Fitting a nanobody to the helices of an HPt domain

How does a protein grip a surface where oily side chains lie next to charged ones? Nonpolar groups gain from being covered, while charged groups resist losing their water unless a partner takes its place. Our target, an HPt domain-containing protein from Psychrobacter, poses this problem on helices that mix leucine, valine and methionine with aspartate and glutamate.

The target sequence is: MDDTTNNNMLGQTDEEIINHEQFEDMRDLLEEDFVDLIQVYFADSKQRVAALRIAHQKDDNANGFETAHALKGASANLGTTQLVRLSSQLQEYCRERRINEQAVLIEDIAIALHRAEQEINQRLGQ

The starting binder, a nanobody, is: QVQLQESGGGLVQAGGSLRLSCAASGSLSDNDVPGWYRQAPGKQREFVAISIDAVLLYAGSVKGRFTISRDNAKNTVYLQMNSLEPEDTAVYYCNVIKDKVKYWGQGTQVTVSA

Co-folded model of the target and the binder:
């Protein structure tokens, strides 16, 4: 995985936060419902970050894996590419039963989520 | 072209449960984006639930009470509705986005009595 991916820490790269084509494709398909979907996505994703923190505290790799997987999937469809990369990394660490080591990665996910929210709100004029 | 047919609506008392089904005329795959919407009398249609890949998203008013699911082998999308409230009364519409085209069902009435 690391051989094919530049896994720099958040804020140390020019990494794309949002893939414009994927974002606009979803926006075009959902039309007037897109704003509601985006609000639900961020509310859900914030709850998932909270769940990841709890999973880390409890050394709960199974719930960490499932939560990271869910965040990765939603992010991939919306085009929040930085979140896809970070969630994929966490999912793999959970598979290796190493969630207890990943407090920094979980906080990087929280920061990436905030950045994605700011950028999407700017594109929507909110 | 995909045709969608909802079923499972009806009258239920508050606190009760219903399961809505949405049969698709074509194949459903993991790339398709099924969802449920509802429209109460005199209101605009509102988002209820959507399944994007393996991720399930819900409107805040139904979160924890409703569950969207799908069975691709049966080309069917489901909405399990628990702890129903009178405010859930509406026509419920199935929706599927397939190949960037949005398809809608005809709707099924759900009425929740106090």
């Amino acid at each position: 995985m690391d051989d094919t991916t530049n896994n720099n820490m958040l804020g140390q790269t020019d990494e794309e936060i949002i893939n414009h084509e994927q974002f606009e494709d979803m926006r075009d398909l959902l039309e007037e419902d897109f704003v509601d979907l985006i609000q639900v996505y961020f509310a859900d994703s914030k709850q998932r970050v909270a769940a990841l923190r709890i999973a880390h505290q409890k050394d709960d790799n199974a719930n960490g894996f499932e939560t990271a997987h869910a965040l990765k999937g939603a992010s991939a469809n919306l085009g929040t590419t930085q979140l896809v990369r970070l969630s994929s990394q966490l999912q793999e660490y959970c598979r290796e039963r190493r969630i207890n080591e990943q407090a920094v990665l979980i906080e990087d996910i929280a920061i990436a989520l905030h950045r994605a929210e700011q950028e999407i709100n700017q594109r929507l004029g909110q | 072209q995909v045709q969608l047919q909802e079923s499972g609506g009806g009258l239920v008392q508050a606190g009760g449960s219903l399961r809505l089904s949405c049969a698709a005329s074509g194949s459903l795959s993991d790339n398709d984006v099924p969802g449920w919407y509802r429209q109460a009398p005199g209101k605009q249609r509102e988002f209820v639930a959507i399944s994007i890949d393996a991720v399930l998203l819900y409107a805040g008013s139904v979160k924890g009470r409703f569950t969207i699911s799908r069975d691709n082998a049966k080309n069917t999308v489901y909405l399990q509705m628990n702890s129903l409230e009178p405010e859930d009364t509406a026509v419920y519409y199935c929706n599927v986005i397939k190949d960037k085209v949005k398809y809608w069902g005809q709707g099924t009435q759900v009425t929740v009595s106090a």

Residues are numbered sequentially along each chain, with no antibody numbering scheme. Every structure here is modelled, and every verdict on binding is a prediction drawn from the modelled interface, with nothing measured. Each round alters the working design, the best so far, and is judged against it.

We begin with K100Y, in the binder's CDR3 loop. The starting design has no dependable placement on the target, so Lys100 has no partners we can name. Is the replacement beneficial, detrimental or neutral? Detrimental, by prediction. The tyrosine variant cannot be placed reliably either, so no contact explains the difference, and we keep the starting design.

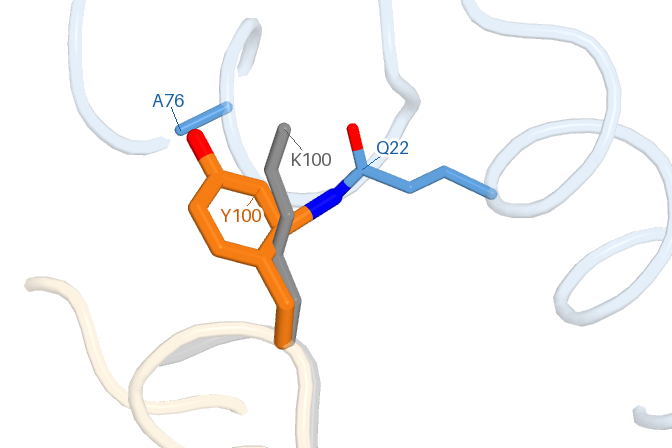
K100Y near the target's Gln22 and Ala76, with the old binder laid onto the new pose, the old side chain gray, the new one orange and target residues blue. Here and below, any dashes link polar atoms that lie close in one sampled model; the text follows the consensus of the predictions, so the two can differ.

Now take L57A in CDR2 together with V101T in CDR3, where neither old residue has an established contact. Does the pair make the nanobody bind better? Yes, predicted binding goes up, and a credible complex appears. Ala57 rests against the target's Val40, while Thr101 only grazes its Leu29. Trimming the leucine may let CDR2 settle against the helix, but we cannot divide the credit. Both replacements enter the working design.

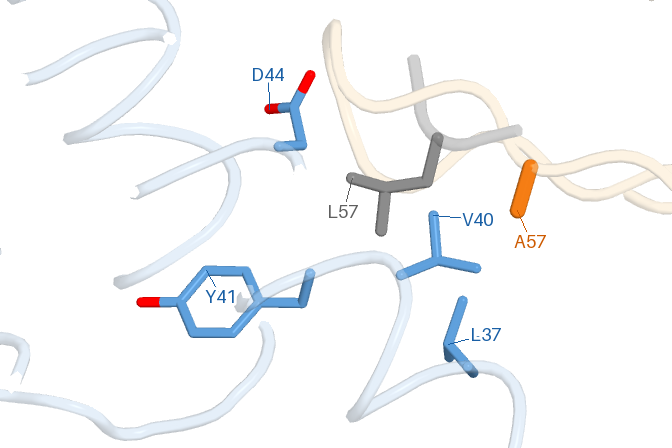
L57A with the target's Leu37, Val40, Tyr41 and Asp44.

The binder's Asp30, in CDR1, brushes the target's Asn77, and its Ile52, in CDR2, nestles among Leu37, Ala74, Asn77 and Leu78. What do D30T and I52E together do to the strength of the complex? They are predicted to weaken it greatly, and the binder loses its defined position. Putting a carboxylate into a mostly nonpolar patch is the likelier cause, although the threonine may contribute. We keep neither.

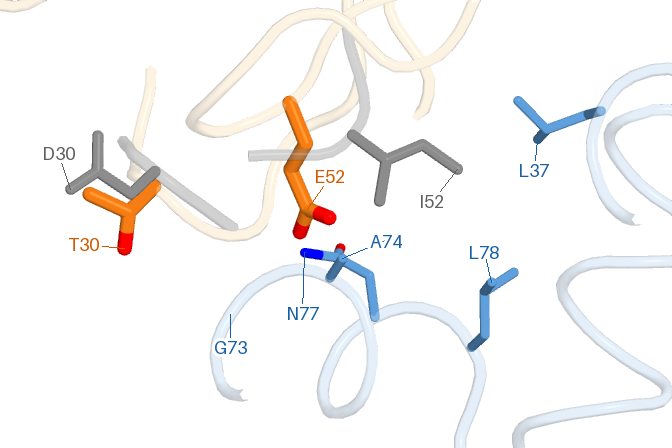
I52E and D30T laid onto the earlier design's pose, with the target's Leu37, Gly73, Ala74, Asn77 and Leu78.

Consider V33Y with K102F. The binder's Val33, in CDR1, lightly touches the target's Met26 and Asn77. Its Lys102, in CDR3, lies against the target's Leu29 and hydrogen bonds to that residue's backbone. Gain, loss or wash? A large predicted loss, with no trustworthy complex left. Phenylalanine has no side-chain donor for that bond, and tyrosine may be too bulky for the valine's place. Either could be responsible, and both are dropped.

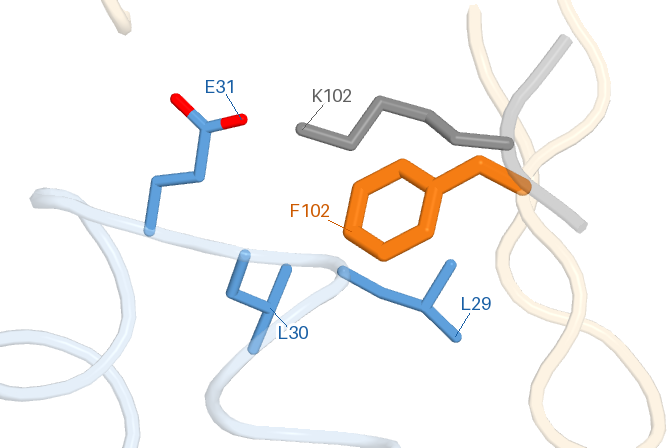
K102F with the target's Leu29, Leu30 and Glu31.

Return to the binder's Ile52, among the target's Leu37, Ala74, Asn77 and Leu78. Does I52M confer improved recognition? Yes, modelled recognition improves. Methionine gives up Ala74, keeps the other neighbours and reaches Tyr41. Elsewhere, the binder's Val33 closes on the target's Met26, Ile50 on Leu30, and Ala57 on Leu37. A flexible chain without isoleucine's branch probably follows this surface better while remaining nonpolar. Met52 joins the working design.

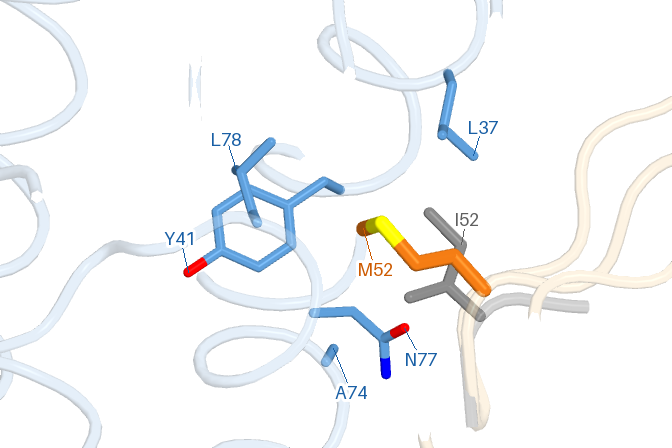
I52M with the target's Leu37, Tyr41, Ala74, Asn77 and Leu78.

In this design, the backbone of the binder's Asp30 hydrogen bonds to the target's Asn77. Suppose someone claims that D30L would impair recognition. True? True, according to the prediction. Yet leucine keeps the same bond, as a change of side chain readily allows. The contacts do not account for the decline, and Asp30 stays.

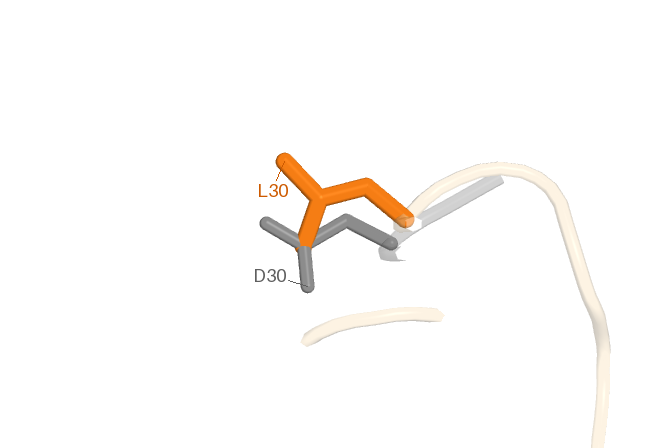
D30L, with no target residue close enough to be drawn.

The binder's Ile50, in CDR2, leans on the target's Leu30, and I50V shortens it by a single carbon. Would you call that beneficial, detrimental or neutral? The prediction is strongly detrimental. Valine makes only glancing contact with Leu30 and Leu37. Nonpolar attraction depends on close approach, so the shorter side chain probably leaves a gap that isoleucine fills. We retain Ile50.

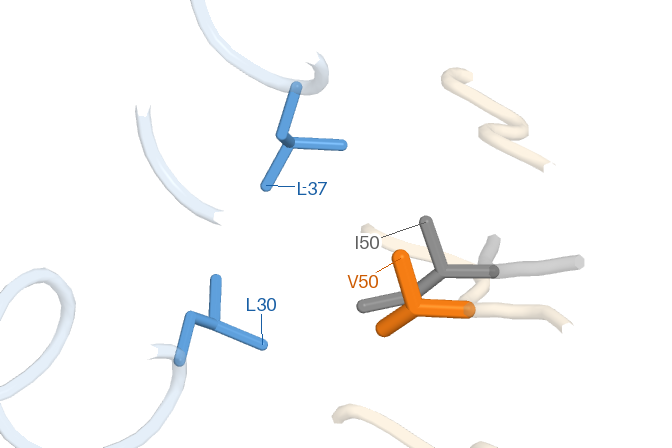
I50V with the target's Leu30 and Leu37.

The binder's Ala57 sits against the target's Leu37 and Val40. Does A57M make it bind better? Yes, binding is predicted to rise. Methionine holds those neighbours and extends to Asp36, although the binder's Val33 loses its close fit with the target's Met26. Recall that the starting design had leucine here, so nonpolar bulk alone may not be the explanation. More plausibly, an unbranched chain can lie along the helix and cover more of it. Met57 is carried forward.

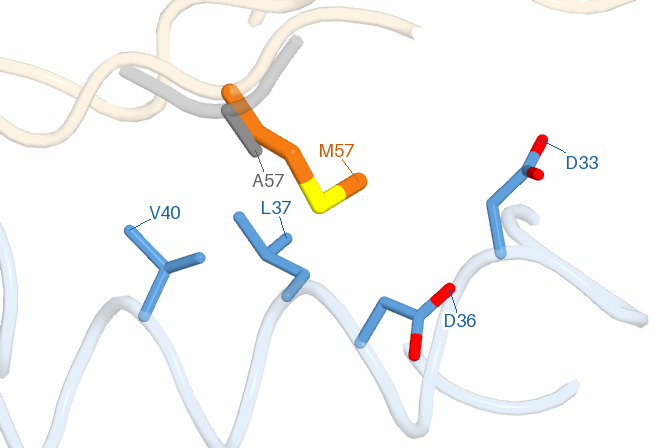
A57M with the target's Asp33, Asp36, Leu37 and Val40.

The binder's Asn31, in CDR1, just reaches the target's Asn77. What does N31G do to the strength of the complex? Nothing notable in the model. Glycine keeps a similarly faint contact, which suggests that the asparagine side chain supplies little grip. With no gain, the working design keeps Asn31.

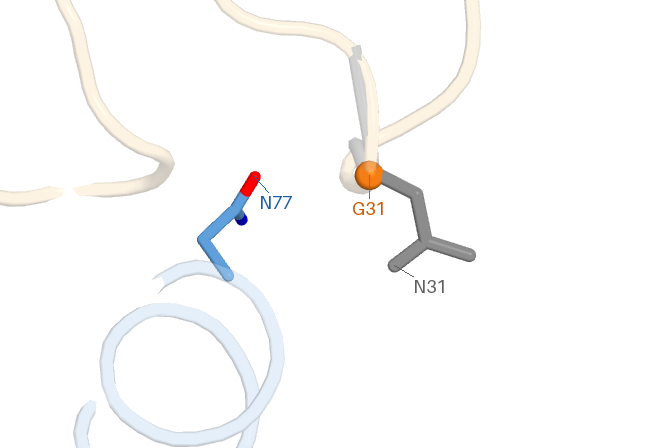
N31G with the target's Asn77.

Next comes N31R with D53K. Asn31 has its faint contact with the target's Asn77, while the binder's Asp53, in CDR2, lies over the target's Gly73 and hydrogen bonds to the backbone of Ala74. Is this a gain, a loss or a wash? A heavy loss is predicted. Arg31 finds no lasting partner, Lys53 merely skims Asn77, and the binder shifts. Its framework picks up contacts, Tyr37 against the target's Asp33 and Arg45 in a salt bridge with Glu32, while Phe47 moves from Asp33 to Val40. But the binder's Asp30 loses its bond to Asn77, and Met52 leaves Tyr41. The target's acidity evidently does not make positive charge welcome everywhere, though we cannot say which replacement is at fault. Neither is kept.

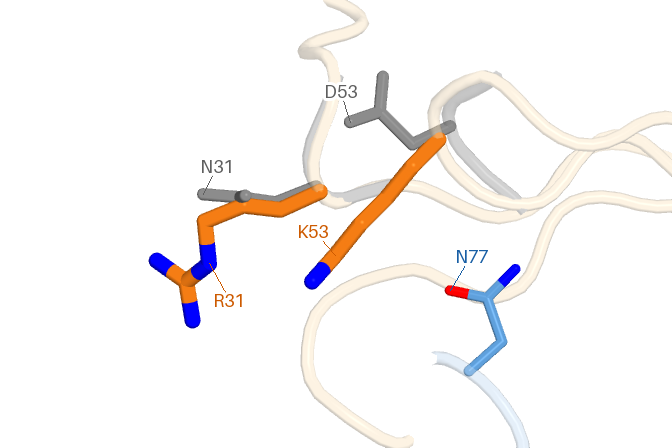
D53K and N31R near the target's Asn77, with the old binder laid onto the new pose.

Suppose we remove the side chain of Asp53, which meets the target's Gly73 and Ala74. Does D53G improve recognition? No, predicted recognition is essentially unaffected. Glycine gives up those contacts and only brushes Asn77, while the binder's Ile50 gains contact with the target's Leu37. The hydrogen bond seems dispensable, or else the new packing offsets its loss. Asp53 remains.

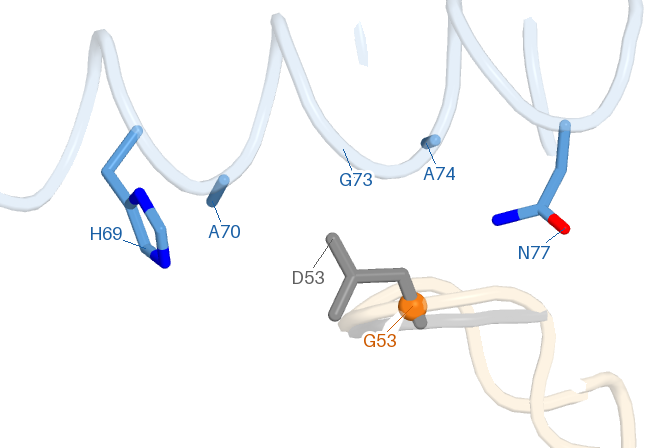
D53G with the target's His69, Ala70, Gly73, Ala74 and Asn77.

The binder's Lys102 still lies along the target's Leu29 and bonds to its backbone. Is it true that K102P would impair recognition? It is, and the predicted impairment is severe, with no reliable placement surviving. Proline, like the phenylalanine tried earlier, lacks lysine's hydrogen-bonding side chain, and it also constrains the backbone. Either the lost contact or a distorted loop could explain the result. Lys102 stays.

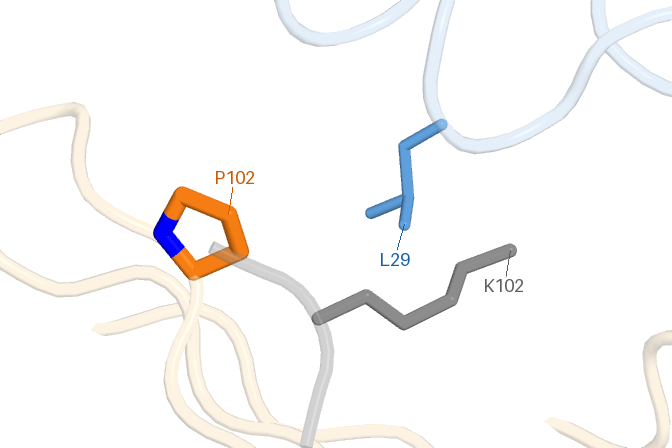
K102P with the target's Leu29.

Back at the binder's Asp30, whose backbone bonds to the target's Asn77, try D30Y. Beneficial, detrimental or neutral? Neutral, as computed. Tyrosine preserves that bond, though the binder's Asp53 loses its own to the target's Ala74. So position 30 seems to need neither a negative charge nor a small side chain, and the poorer showing of leucine remains unexplained. The working design is unchanged.

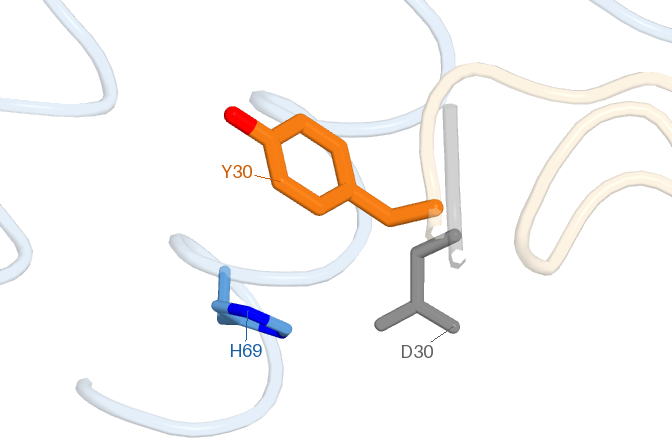
D30Y with the target's His69.

N31D exchanges an amide for a carboxylate of almost the same shape, at a binder position that has only slight contact with the target's Asn77. Does it bind better? No, it is predicted to bind far worse, and no convincing complex forms. Since glycine was tolerated, the added charge is a better suspect than the missing amide. It may repel the acidic target, or unsettle a loop that already carries Asp30 and Asp32, but no contact decides the matter. We keep Asn31.

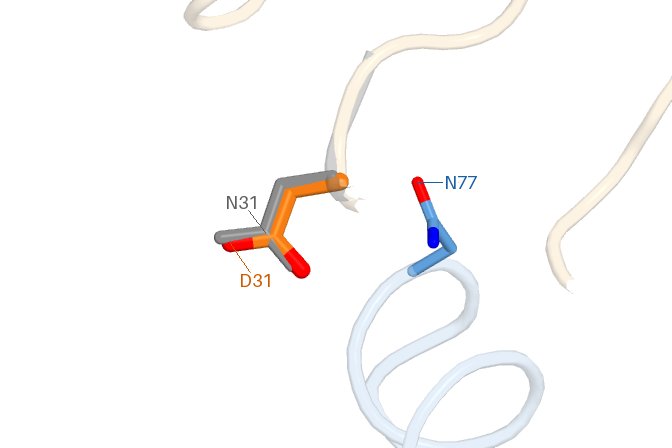
N31D laid onto the earlier design's pose, with the target's Asn77.

Now pair L56I with K100F. The binder's Leu56, in CDR2, grazes the target's Val40, while its Lys100 rests on Asp25 and forms salt bridges with Glu21 and Asp25. What happens to the strength of the complex? It falls sharply in the prediction, and the binder's position becomes uncertain. An aromatic ring cannot pair with carboxylates as lysine does, and tyrosine here also fared worse. That points toward position 100, without clearing the isoleucine. Both replacements are set aside.

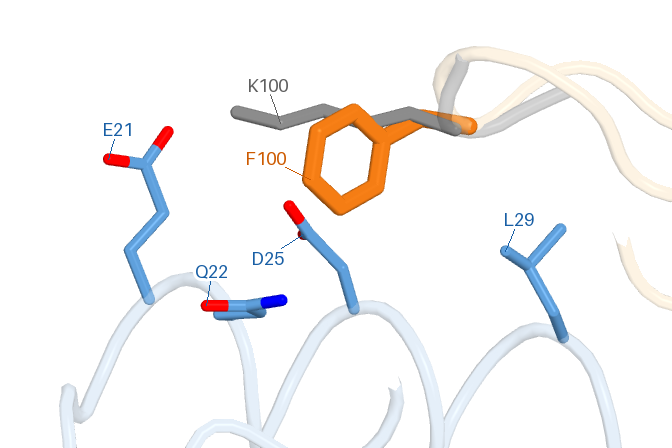
K100F laid onto the earlier design's pose, with the target's Glu21, Gln22, Asp25 and Leu29.

The binder's Thr101, between the lysines of CDR3, has only a passing contact with the target's Leu29. Is T101I a gain, a loss or a wash? A predicted wash. Isoleucine touches Leu29 just as lightly, so its extra nonpolar surface probably finds little to cover. Thr101 stays in place.

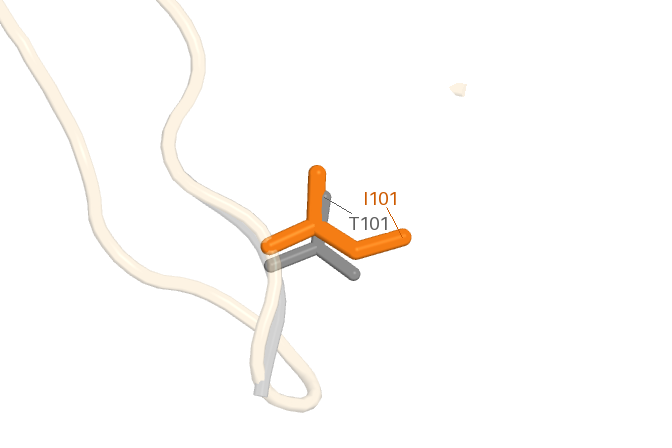
T101I, with no target residue near enough to be drawn.

The binder's Met52 is lodged among the target's Leu37, Tyr41, Asn77 and Leu78. Does M52H confer better recognition? No, modelled recognition worsens greatly, and a well-defined complex is lost. Histidine's rigid, polar ring probably cannot follow the surface or make up for the water it sheds. This agrees with the result for the glutamate-bearing pair, and we hold on to Met52.

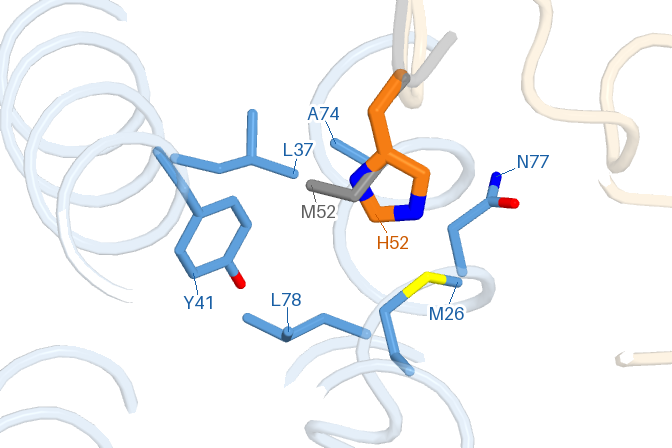
M52H laid onto the earlier design's pose, with the target's Met26, Leu37, Tyr41, Ala74, Asn77 and Leu78.

Take D53P with V55I, both in CDR2. Asp53 covers the target's Gly73 and bonds to the backbone of Ala74, while Val55 presses against its Val40, Tyr41 and Asp44. Someone says the pair would impair recognition. True? True, and by a wide predicted margin. Pro53 makes a backbone hydrogen bond to Asn77, and Ile55 now meets Leu37, Tyr41 and Ala74. The binder's Ala54 gains contact with the target's Ala70 and a backbone bond to Arg48, and Met52 trades Tyr41 for Met26. Meanwhile, the binder's Asp30 loses its bond to Asn77, and Lys102 its close fit with Leu29. A stiffer, bulkier loop may be seating differently at the expense of better contacts, but the replacements cannot be judged separately. Neither is adopted.

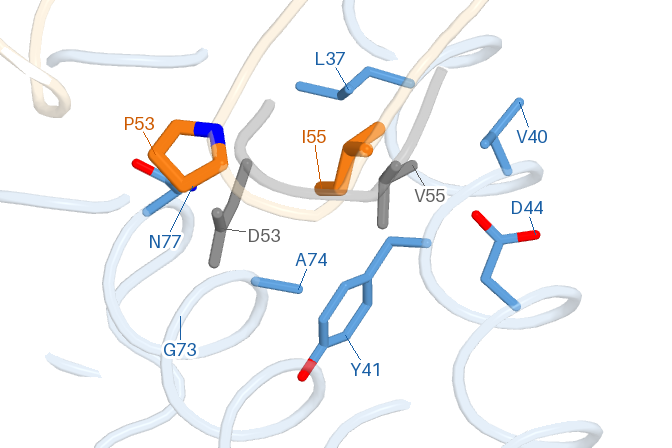
V55I and D53P with the target's Leu37, Val40, Tyr41, Asp44, Gly73, Ala74 and Asn77.

The best design overall is the one completed in round eight, which differs from the start by I52M, L57M and V101T. It has a confidently modelled interface and is predicted to bind far better than the starting nanobody.

Its sequence is: QVQLQESGGGLVQAGGSLRLSCAASGSLSDNDVPGWYRQAPGKQREFVAISMDAVLMYAGSVKGRFTISRDNAKNTVYLQMNSLEPEDTAVYYCNVIKDKTKYWGQGTQVTVSA

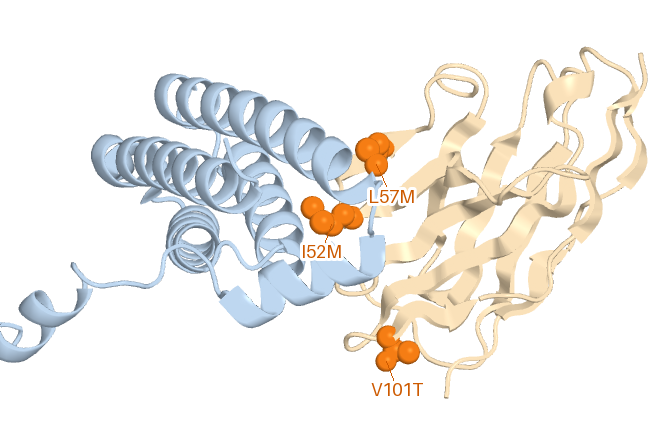
The whole final complex, with the target pale blue, the binder pale orange and the side chains that differ from the start as orange spheres.

So what does this target want from a binder? The predictions favor a closely fitted nonpolar centre supplied by CDR2. That means flexible methionines at 52, against the target's Leu37, Tyr41 and Leu78, and at 57, along its Leu37 and Val40, with the full length of isoleucine at 50. The binder's Val55 and Ile97 add cover over the target's Val40 and Tyr41 and its Leu29 and Leu30, respectively, and framework residues Tyr37 and Phe47 meet the target's Asp33, though none of these was tested alone.

Around that centre, the predictions favor lysines with specific partners: Lys100 with the target's Glu21 and Asp25, and Lys102 with the backbone of its Leu29. They leave room for tyrosine at binder position 30, glycine at 31 or 53, and isoleucine at 101, without rewarding them. They argue against polar or charged side chains at 52, a shorter one at 50, leucine at 30, aspartate at 31, and aromatic rings or proline in place of the lysines. They also caution against adding positive charge where no acidic partner is within reach.